The target is an SRPBCC domain-containing protein from Aquimarina, possibly a single domain of it.

Target sequence: MDHSLKSERILTLRIDAKDLWKVLTESTYTKQYMFNCAVTSNWEAGDTIVWEGTYEGYEAFQKGKVIEIIPYEKIKYSTFDPNFGLEDIPKNYIHVSYLISSENDKTILKIINETFDGNYDRLHHINQGWEMVSDKIKKVVETL

Starting binder, a nanobody numbered sequentially along its chain: EVQLVESGGGLVQAGGSLRLSCVASGITVSGKILAWYRQPPGNERDWVATISARGTYYADSVKGRFTVSRDNAKNTLYLQMNSLEPEDTATYYCWDIKRNIWGQGTLVTVSS

Predicted starting complex, target first:
């Protein structure tokens, strides 16, 4: 897509890849770091992925598709949040990638966000939200 | 059962104004993500406006002329359309985005 912009962040976590996979894919964990959202997906390439929750009467909702999945190594999905008033067209989706690898006795989680509208301010705001998500992922991992 | 029913369409001269209503049943409009779309004759549905907990949003073609709002007490979504142009001629639909539920539509005809 034209006007692709990316940002990334890296987390070093004391957790094995199998347990991290549960944190990334199971609603009991996603609710704790993704703004109270449960995730619904069969977790196969081409499958739908839906994020939904309620916070004090407000609908939290995102929809998209699983683009690529390699168990315990990679998840890539698209997502769209209608709360921000953007039209539901491809350039207004974002791609989120989780890349899992090992280093010594620790697991490395790389999180990549990609936008397609060339809007640096939008990517910056998305990154601010993902900094909060990343901090909460660390907290979830610490309590296992 | 969730239902959305539009009303308020009709014939109006260019430069005129019209207010559309979308009455919801089976859900409350408060806190929901709701949109107006329109379908010009012989064309596909085009996005017009969205209201969510975060604010109101408009297509470029209607910005400054149309206003979306809701009245929680009447459980109704509104579209105020000002400075109407013949290009605004369409069937207007309200849409509950999360539940993928559309109303039946209300026809607006703008004459020159």
């Amino acid at each position: 897509m034209d006007h692709s912009l990316k940002s990334e962040r890296i987390l070093t976590l004391r957790i094995d890849a199998k347990d991290l996979w549960k944190v990334l894919t199971e609603s009991t964990y996603t609710k704790q770091y993704m703004f109270n959202c449960a995730v619904t997906s069969n977790w196969e390439a081409g499958d739908t992925i839906v994020w939904e929750g309620t916070y004090e009467g407000y609908e939290a909702f995102q929809k998209g598709k699983v683009i690529e999945i390699i168990p315990y190594e990679k998840i890539k999905y698209s997502t769209f949040d209608p709360n921000f008033g953007l039209e539901d067209i491809p350039k207004n989706y974002i791609h989120v990638s989780y890349l899992i690898s090992s280093e010594n006795d620790k697991t490395i989680l790389k999180i990549i966000n990609e936008t397609f509208d060339g809007n640096y301010d939008r990517l910056h705001h998305i990154n601010q939200g993902w900094e909060m998500v990343s901090d909460k992922i660390k907290k979830v991992v610490e309590t296992l | 059962e969730v239902q959305l029913v539009e009303s308020g369409g009709g014939l109006v001269q260019a430069g005129g104004s019209l207010r559309l209503s979308c009455v919801a049943s089976g859900i409350t409009v408060s806190g929901k993500i709701l949109a107006w779309y329109r379908q010009p004759p012989g064309n596909e549905r085009d996005w017009v406006a969205t209201i969510s907990a975060r604010g109101t949003y408009y297509a470029d073609s209607v910005k400054g002329r149309f206003t979306v709002s809701r009245d929680n007490a009447k459980n109704t979504l509104y579209l105020q359309m000002n400075s109407l142009e013949p290009e605004d001629t369409a069937t207007y639909y309200c849409w509950d985005i999360k539940r993928n539920i559309w109303g039946q539509g209300t026809l607006v005809t703008v004459s020159s």

Binding was never measured: every structure and effect described here is a computed prediction.

Round 1. With the starting nanobody as the baseline, what does the CDR1 mutation I33T do?

Result: Predicted binding is greatly reduced. The binder's Ile33 lies against target Glu59, Pro82 and Asn83, and its backbone hydrogen-bonds to Glu59. With threonine, no reliable binding arrangement emerges. This shorter, more polar side chain probably fills the space poorly.

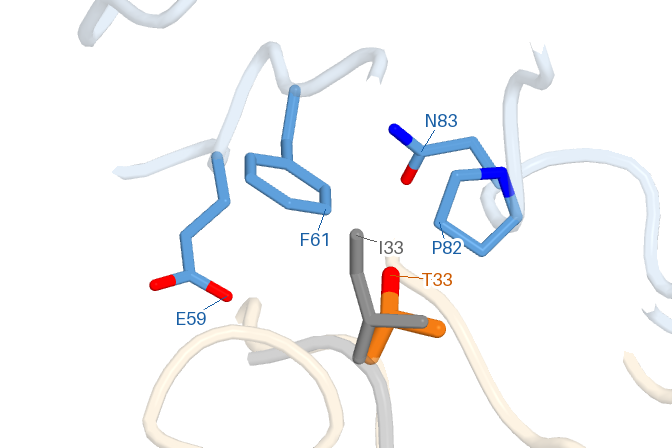
I33T overlaid on the baseline pose near target Glu59, Phe61, Pro82 and Asn83, with the old side chain gray, the new one orange and target residues blue. The close-ups each come from a single predicted structure, whose polar contacts are dashed; the text counts only contacts that most of the models share.

Round 2. What happens when S30E in CDR1 is paired with S52A in CDR2?

Result: Predicted binding is essentially unchanged, so the baseline stays. Binder Ser30 only grazes target Gly57, and glutamate finds no lasting partner. Ala52 still rests on target Asn83 but cannot make serine's hydrogen bond to that residue's backbone. The binder's Ala53 gains a backbone hydrogen bond to Asn83, perhaps compensating, while its Thr50 loses contact with target Gly85.

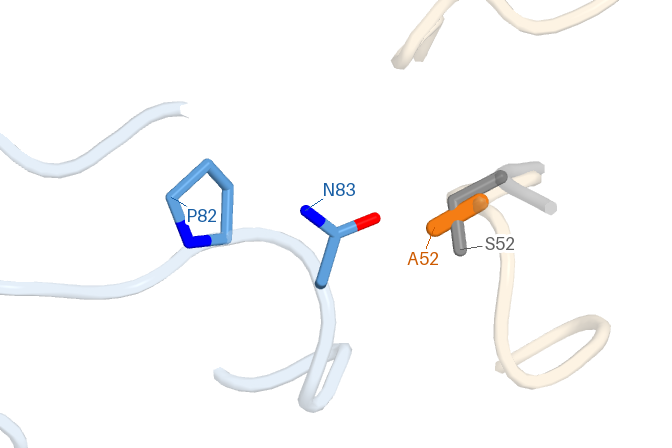
S52A beside target Pro82 and Asn83.

Round 3. How does the binder fare with T50L in CDR2 and K98H in CDR3?

Result: The modelled interaction gets much weaker, and the binder's placement becomes uncertain. Its Thr50 normally touches target Gly85, while Lys98 lies against target Glu52, Glu59 and Phe61 and forms salt bridges with the glutamates. Histidine is shorter and mostly uncharged, a poor match for this acidic patch, but the bulkier leucine could also be responsible.

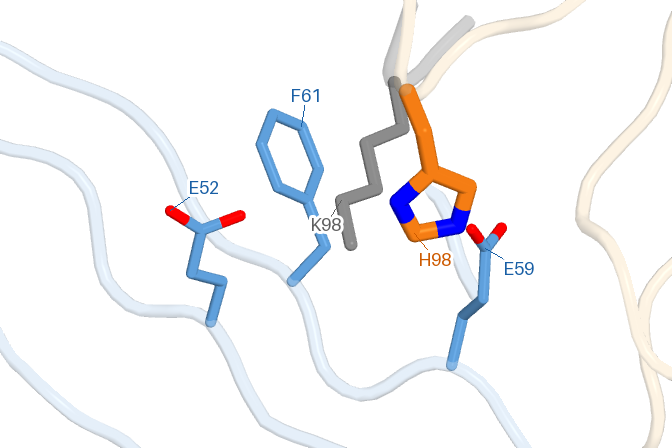
K98H overlaid on the baseline pose near target Glu52, Glu59 and Phe61.

Round 4. What follows from K32G in CDR1 together with T50Q?

Result: Predicted binding drops sharply, leaving no dependable model of the complex. Glycine removes the binder side chain at 32 that rests on target Glu59, and it may loosen the loop. Glutamine puts a longer side chain where Thr50 meets target Gly85. Their effects cannot be separated.

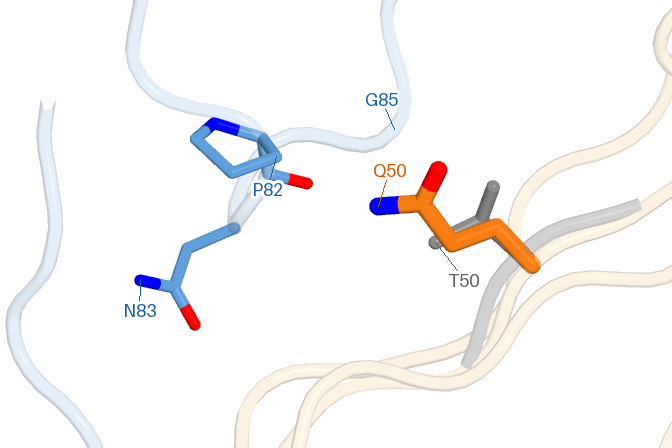
T50Q overlaid on the baseline pose near target Pro82, Asn83 and Gly85.

Round 5. What is the effect of Y57P in CDR2?

Result: The modelled interaction is far weaker. Binder Tyr57 covers target Phe84 and Gly85, whereas the proline variant has no well-defined position on the target. Proline lacks a broad aromatic face and constrains the backbone, and either could explain the loss.

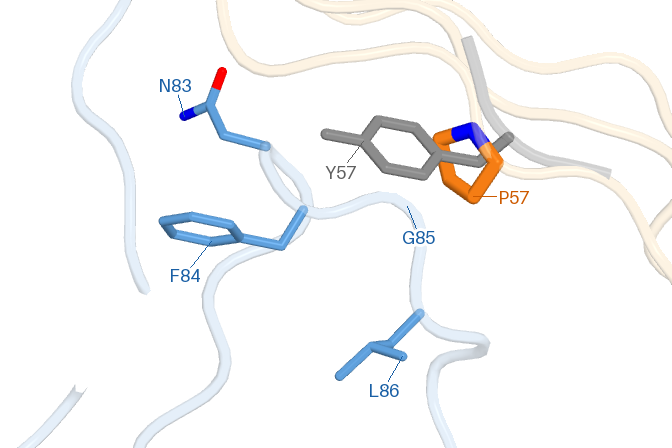
Y57P overlaid on the baseline pose near target Asn83, Phe84, Gly85 and Leu86.

Round 6. What comes of combining G31P in CDR1 with I97L in CDR3?

Result: Predicted binding is heavily reduced, with no trustworthy docked structure. Binder Gly31 makes a backbone-to-backbone hydrogen bond with target Glu59, which a rigid proline could disturb. Binder Ile97 sits on target Pro82, where leucine's different branching might fit less well. Either mutation may be the cause.

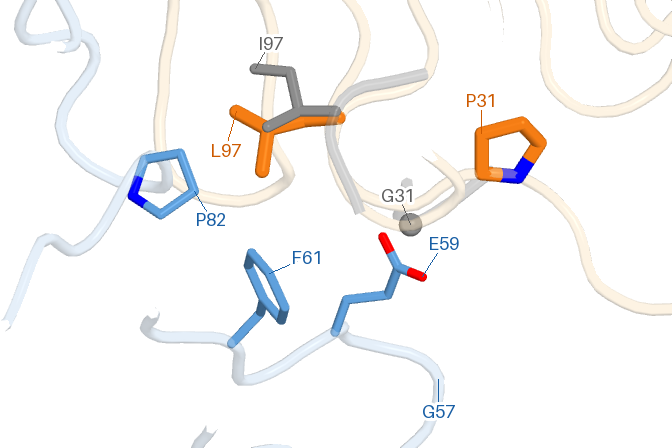
I97L and G31P overlaid on the baseline pose near target Gly57, Glu59, Phe61 and Pro82.

Round 7. How does S52N affect the interaction?

Result: It gets much weaker in the model, which no longer places the binder with confidence. Ser52 nestles against target Asn83 and hydrogen-bonds to its backbone. Asparagine can also form hydrogen bonds, but it is larger. Since alanine is tolerated in round 2, crowding is the likelier explanation.

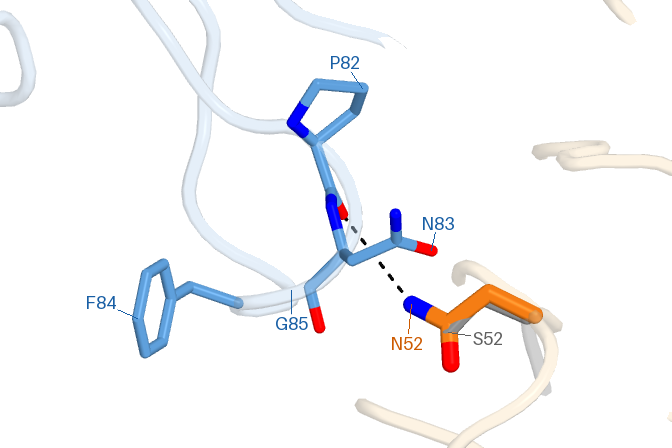
S52N among target Pro82, Asn83, Phe84 and Gly85.

Round 8. What does R54M in CDR2 do?

Result: Predicted binding is improved, and this design becomes the baseline. Binder Arg54 lies against target Asn83 and Phe84 without forming a salt bridge, and Met54 touches the same residues. The contacts alone do not explain the gain, though a flexible, nonpolar side chain plausibly suits the phenylalanine ring better than an unpaired charge does.

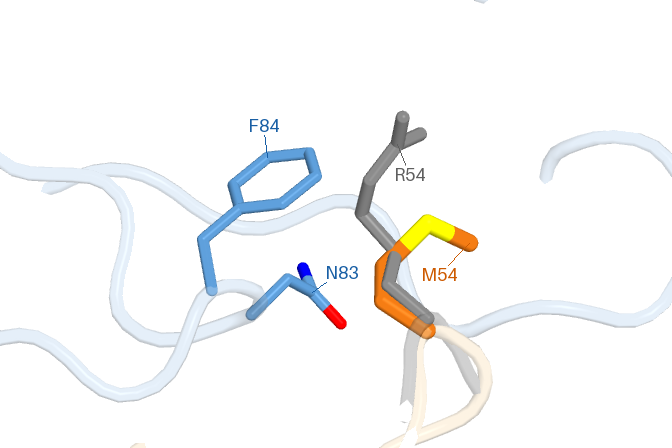
R54M beside target Asn83 and Phe84.

Round 9. With Met54 in place, what happens on making S52D?

Result: A large reduction in predicted binding follows, and the complex is left poorly defined. Like asparagine, aspartate probably needs more room than the binder's Ser52 has beside target Asn83. It also brings a negative charge close to the target's backbone, where shedding water would be costly.

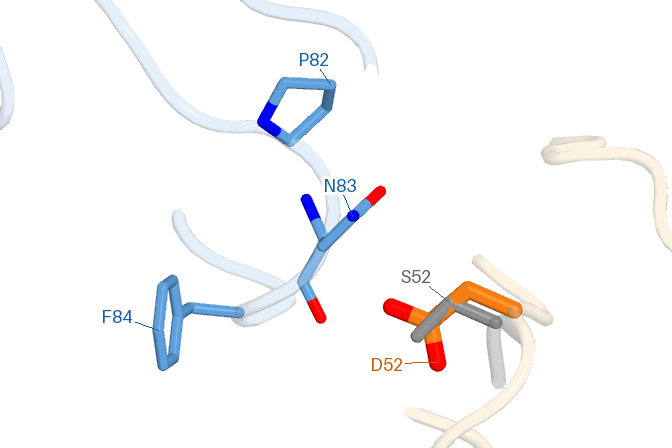
S52D near target Pro82, Asn83 and Phe84.

Round 10. How do A53I in CDR2 and K98M act together?

Result: The modelled interaction weakens greatly, and no convincing arrangement remains. Binder Ala53 touches target Tyr58, where isoleucine may be too bulky. Methionine keeps much of Lys98's length but cannot form its salt bridges with target Glu52 and Glu59. This agrees with round 3 in suggesting that the charge matters, although neither round isolates it.

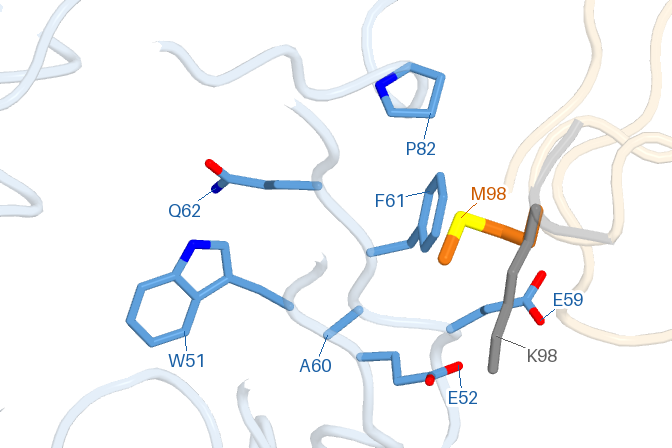
K98M overlaid on the baseline pose near target Glu52, Glu59, Phe61 and their neighbors.

Round 11. What is the outcome of G31W with S52I?

Result: Predicted binding falls steeply, and where the binder sits is unclear. In this baseline, its Gly31 only brushes target Tyr58 and Glu59, but tryptophan adds great bulk and restricts the loop's backbone. Isoleucine at 52 cannot make serine's hydrogen bond to target Asn83 and enlarges a position that already appears cramped. Both mutations could contribute.

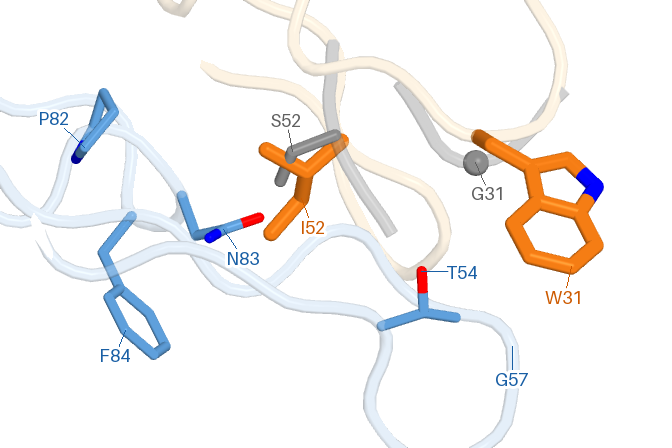
G31W and S52I overlaid on the baseline pose near target Thr54, Gly57, Pro82, Asn83 and Phe84.

Round 12. What happens with A53G and Y57F, both in CDR2?

Result: The modelled interaction gets stronger, and both mutations join Met54 in the baseline. Binder Phe57 covers target Phe84 and Gly85 just as tyrosine does, so the hydroxyl seems dispensable. Gly53 gives up alanine's firmer contact with target Tyr58 and only skims Tyr58 and Asn83. The contacts offer no clear reason for the gain, which could come from a freer loop, a less polar ring or both.

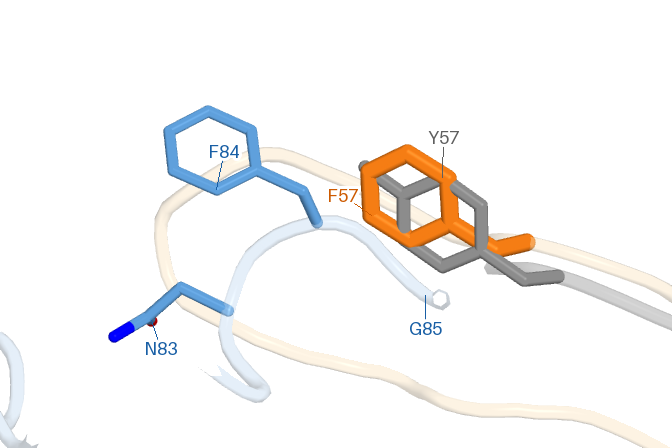
Y57F beside target Asn83, Phe84 and Gly85.

Round 13. How does this baseline respond to I33L?

Result: Predicted binding is much reduced. Binder Leu33 keeps the backbone hydrogen bond to target Glu59 and still touches Pro82 and Asn83, but it rests against Phe61 in place of Glu59. That shift is modest for so large a loss. Because leucine matches isoleucine in size and nonpolar character, exact shape seems to matter here.

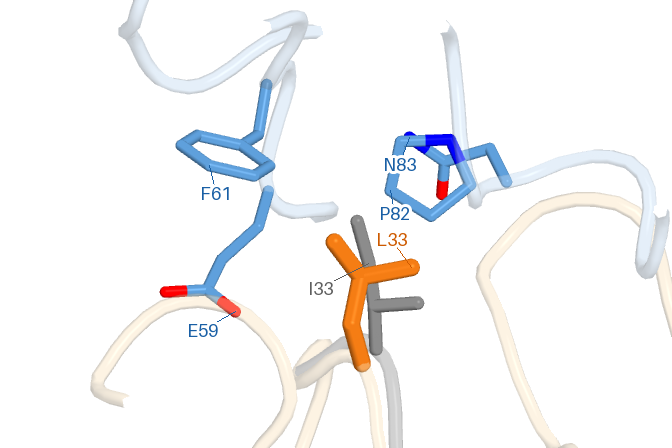
I33L among target Glu59, Phe61, Pro82 and Asn83.

Round 14. What does G53R do?

Result: The modelled interaction gets weaker. Binder Arg53 leans on target Tyr58, which glycine hardly reaches, but it forms no salt bridge. Added contact need not help: the loop may prefer glycine's flexibility, or the new charge may be costly without a partner.

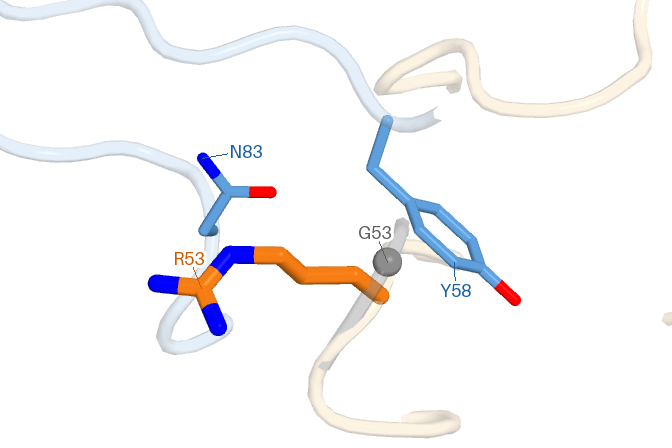
G53R near target Tyr58 and Asn83.

Round 15. What is the effect of I33R?

Result: Predicted binding is reduced by a wide margin, with no reliable placement of the binder. Arginine might in principle pair with target Glu59, but it is long and charged, whereas Ile33 fits compactly among Glu59, Pro82 and Asn83. Taken with threonine and leucine, it suggests that this spot selects for both nonpolar bulk and shape.

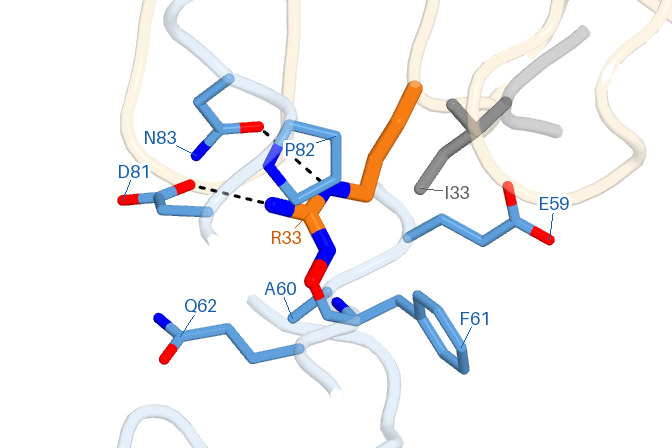
I33R overlaid on the baseline pose near target Glu59, Phe61, Pro82, Asn83 and their neighbors.

Round 16. How does the binder fare with K32H?

Result: The modelled interaction becomes far weaker. Binder His32 touches target Glu59 just as Lys32 does, so the contacts leave the loss unexplained. Lysine's positive charge may help near this acidic patch even without a salt bridge.

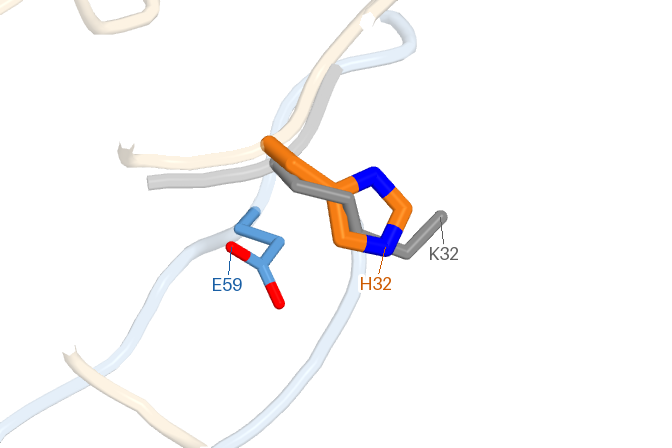
K32H beside target Glu59.

The best design is the one from round 12, carrying A53G, R54M and Y57F. Its predicted binding is greatly improved over the start, although the modelled interface is only moderately certain.

Final sequence: EVQLVESGGGLVQAGGSLRLSCVASGITVSGKILAWYRQPPGNERDWVATISGMGTFYADSVKGRFTVSRDNAKNTLYLQMNSLEPEDTATYYCWDIKRNIWGQGTLVTVSS

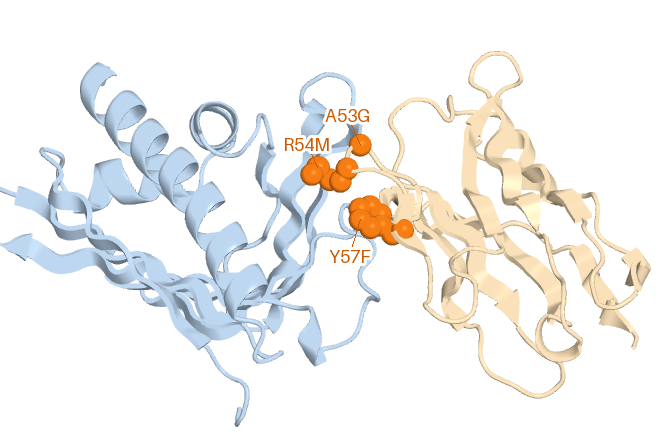
The whole final complex, with the target pale blue, the binder pale orange and the side chains that differ from the start as orange spheres.

The predictions favor a binder that engages both the target's acidic strand surface around Glu52 and Glu59 and its loop from Pro82 to Glu87. On the acidic side, they favor keeping the binder's positive charges: Lys98 pairs with Glu52 and Glu59, Arg99 pairs with Glu59, and Lys32 rests against it. Binder Gly31 and Ile33 hold Glu59 through backbone hydrogen bonds, and Ile33 also reaches the target loop, where no replacement tried matches its fit. Binder Asp96 sits near the like charge of Glu59, but no round tests whether this is a liability.

Along the target loop, the predictions favor a small residue at binder position 52 against Asn83, nonpolar methionine at 54 and an aromatic ring at 57 over Phe84, with glycine at 53 in the best combination. Binder Ile97 on Pro82, Thr50 on Gly85 and framework Trp47 on Gly85 and Glu87 complete the interface, though none is tested alone. The predictions argue against enlarging position 52, replacing Ile33, or putting histidine at 32, arginine at 53 or proline at 57. Less certainly, since the evidence comes from paired mutations, they also disfavor removing the charge at 98 or adding bulk at 31 or 50.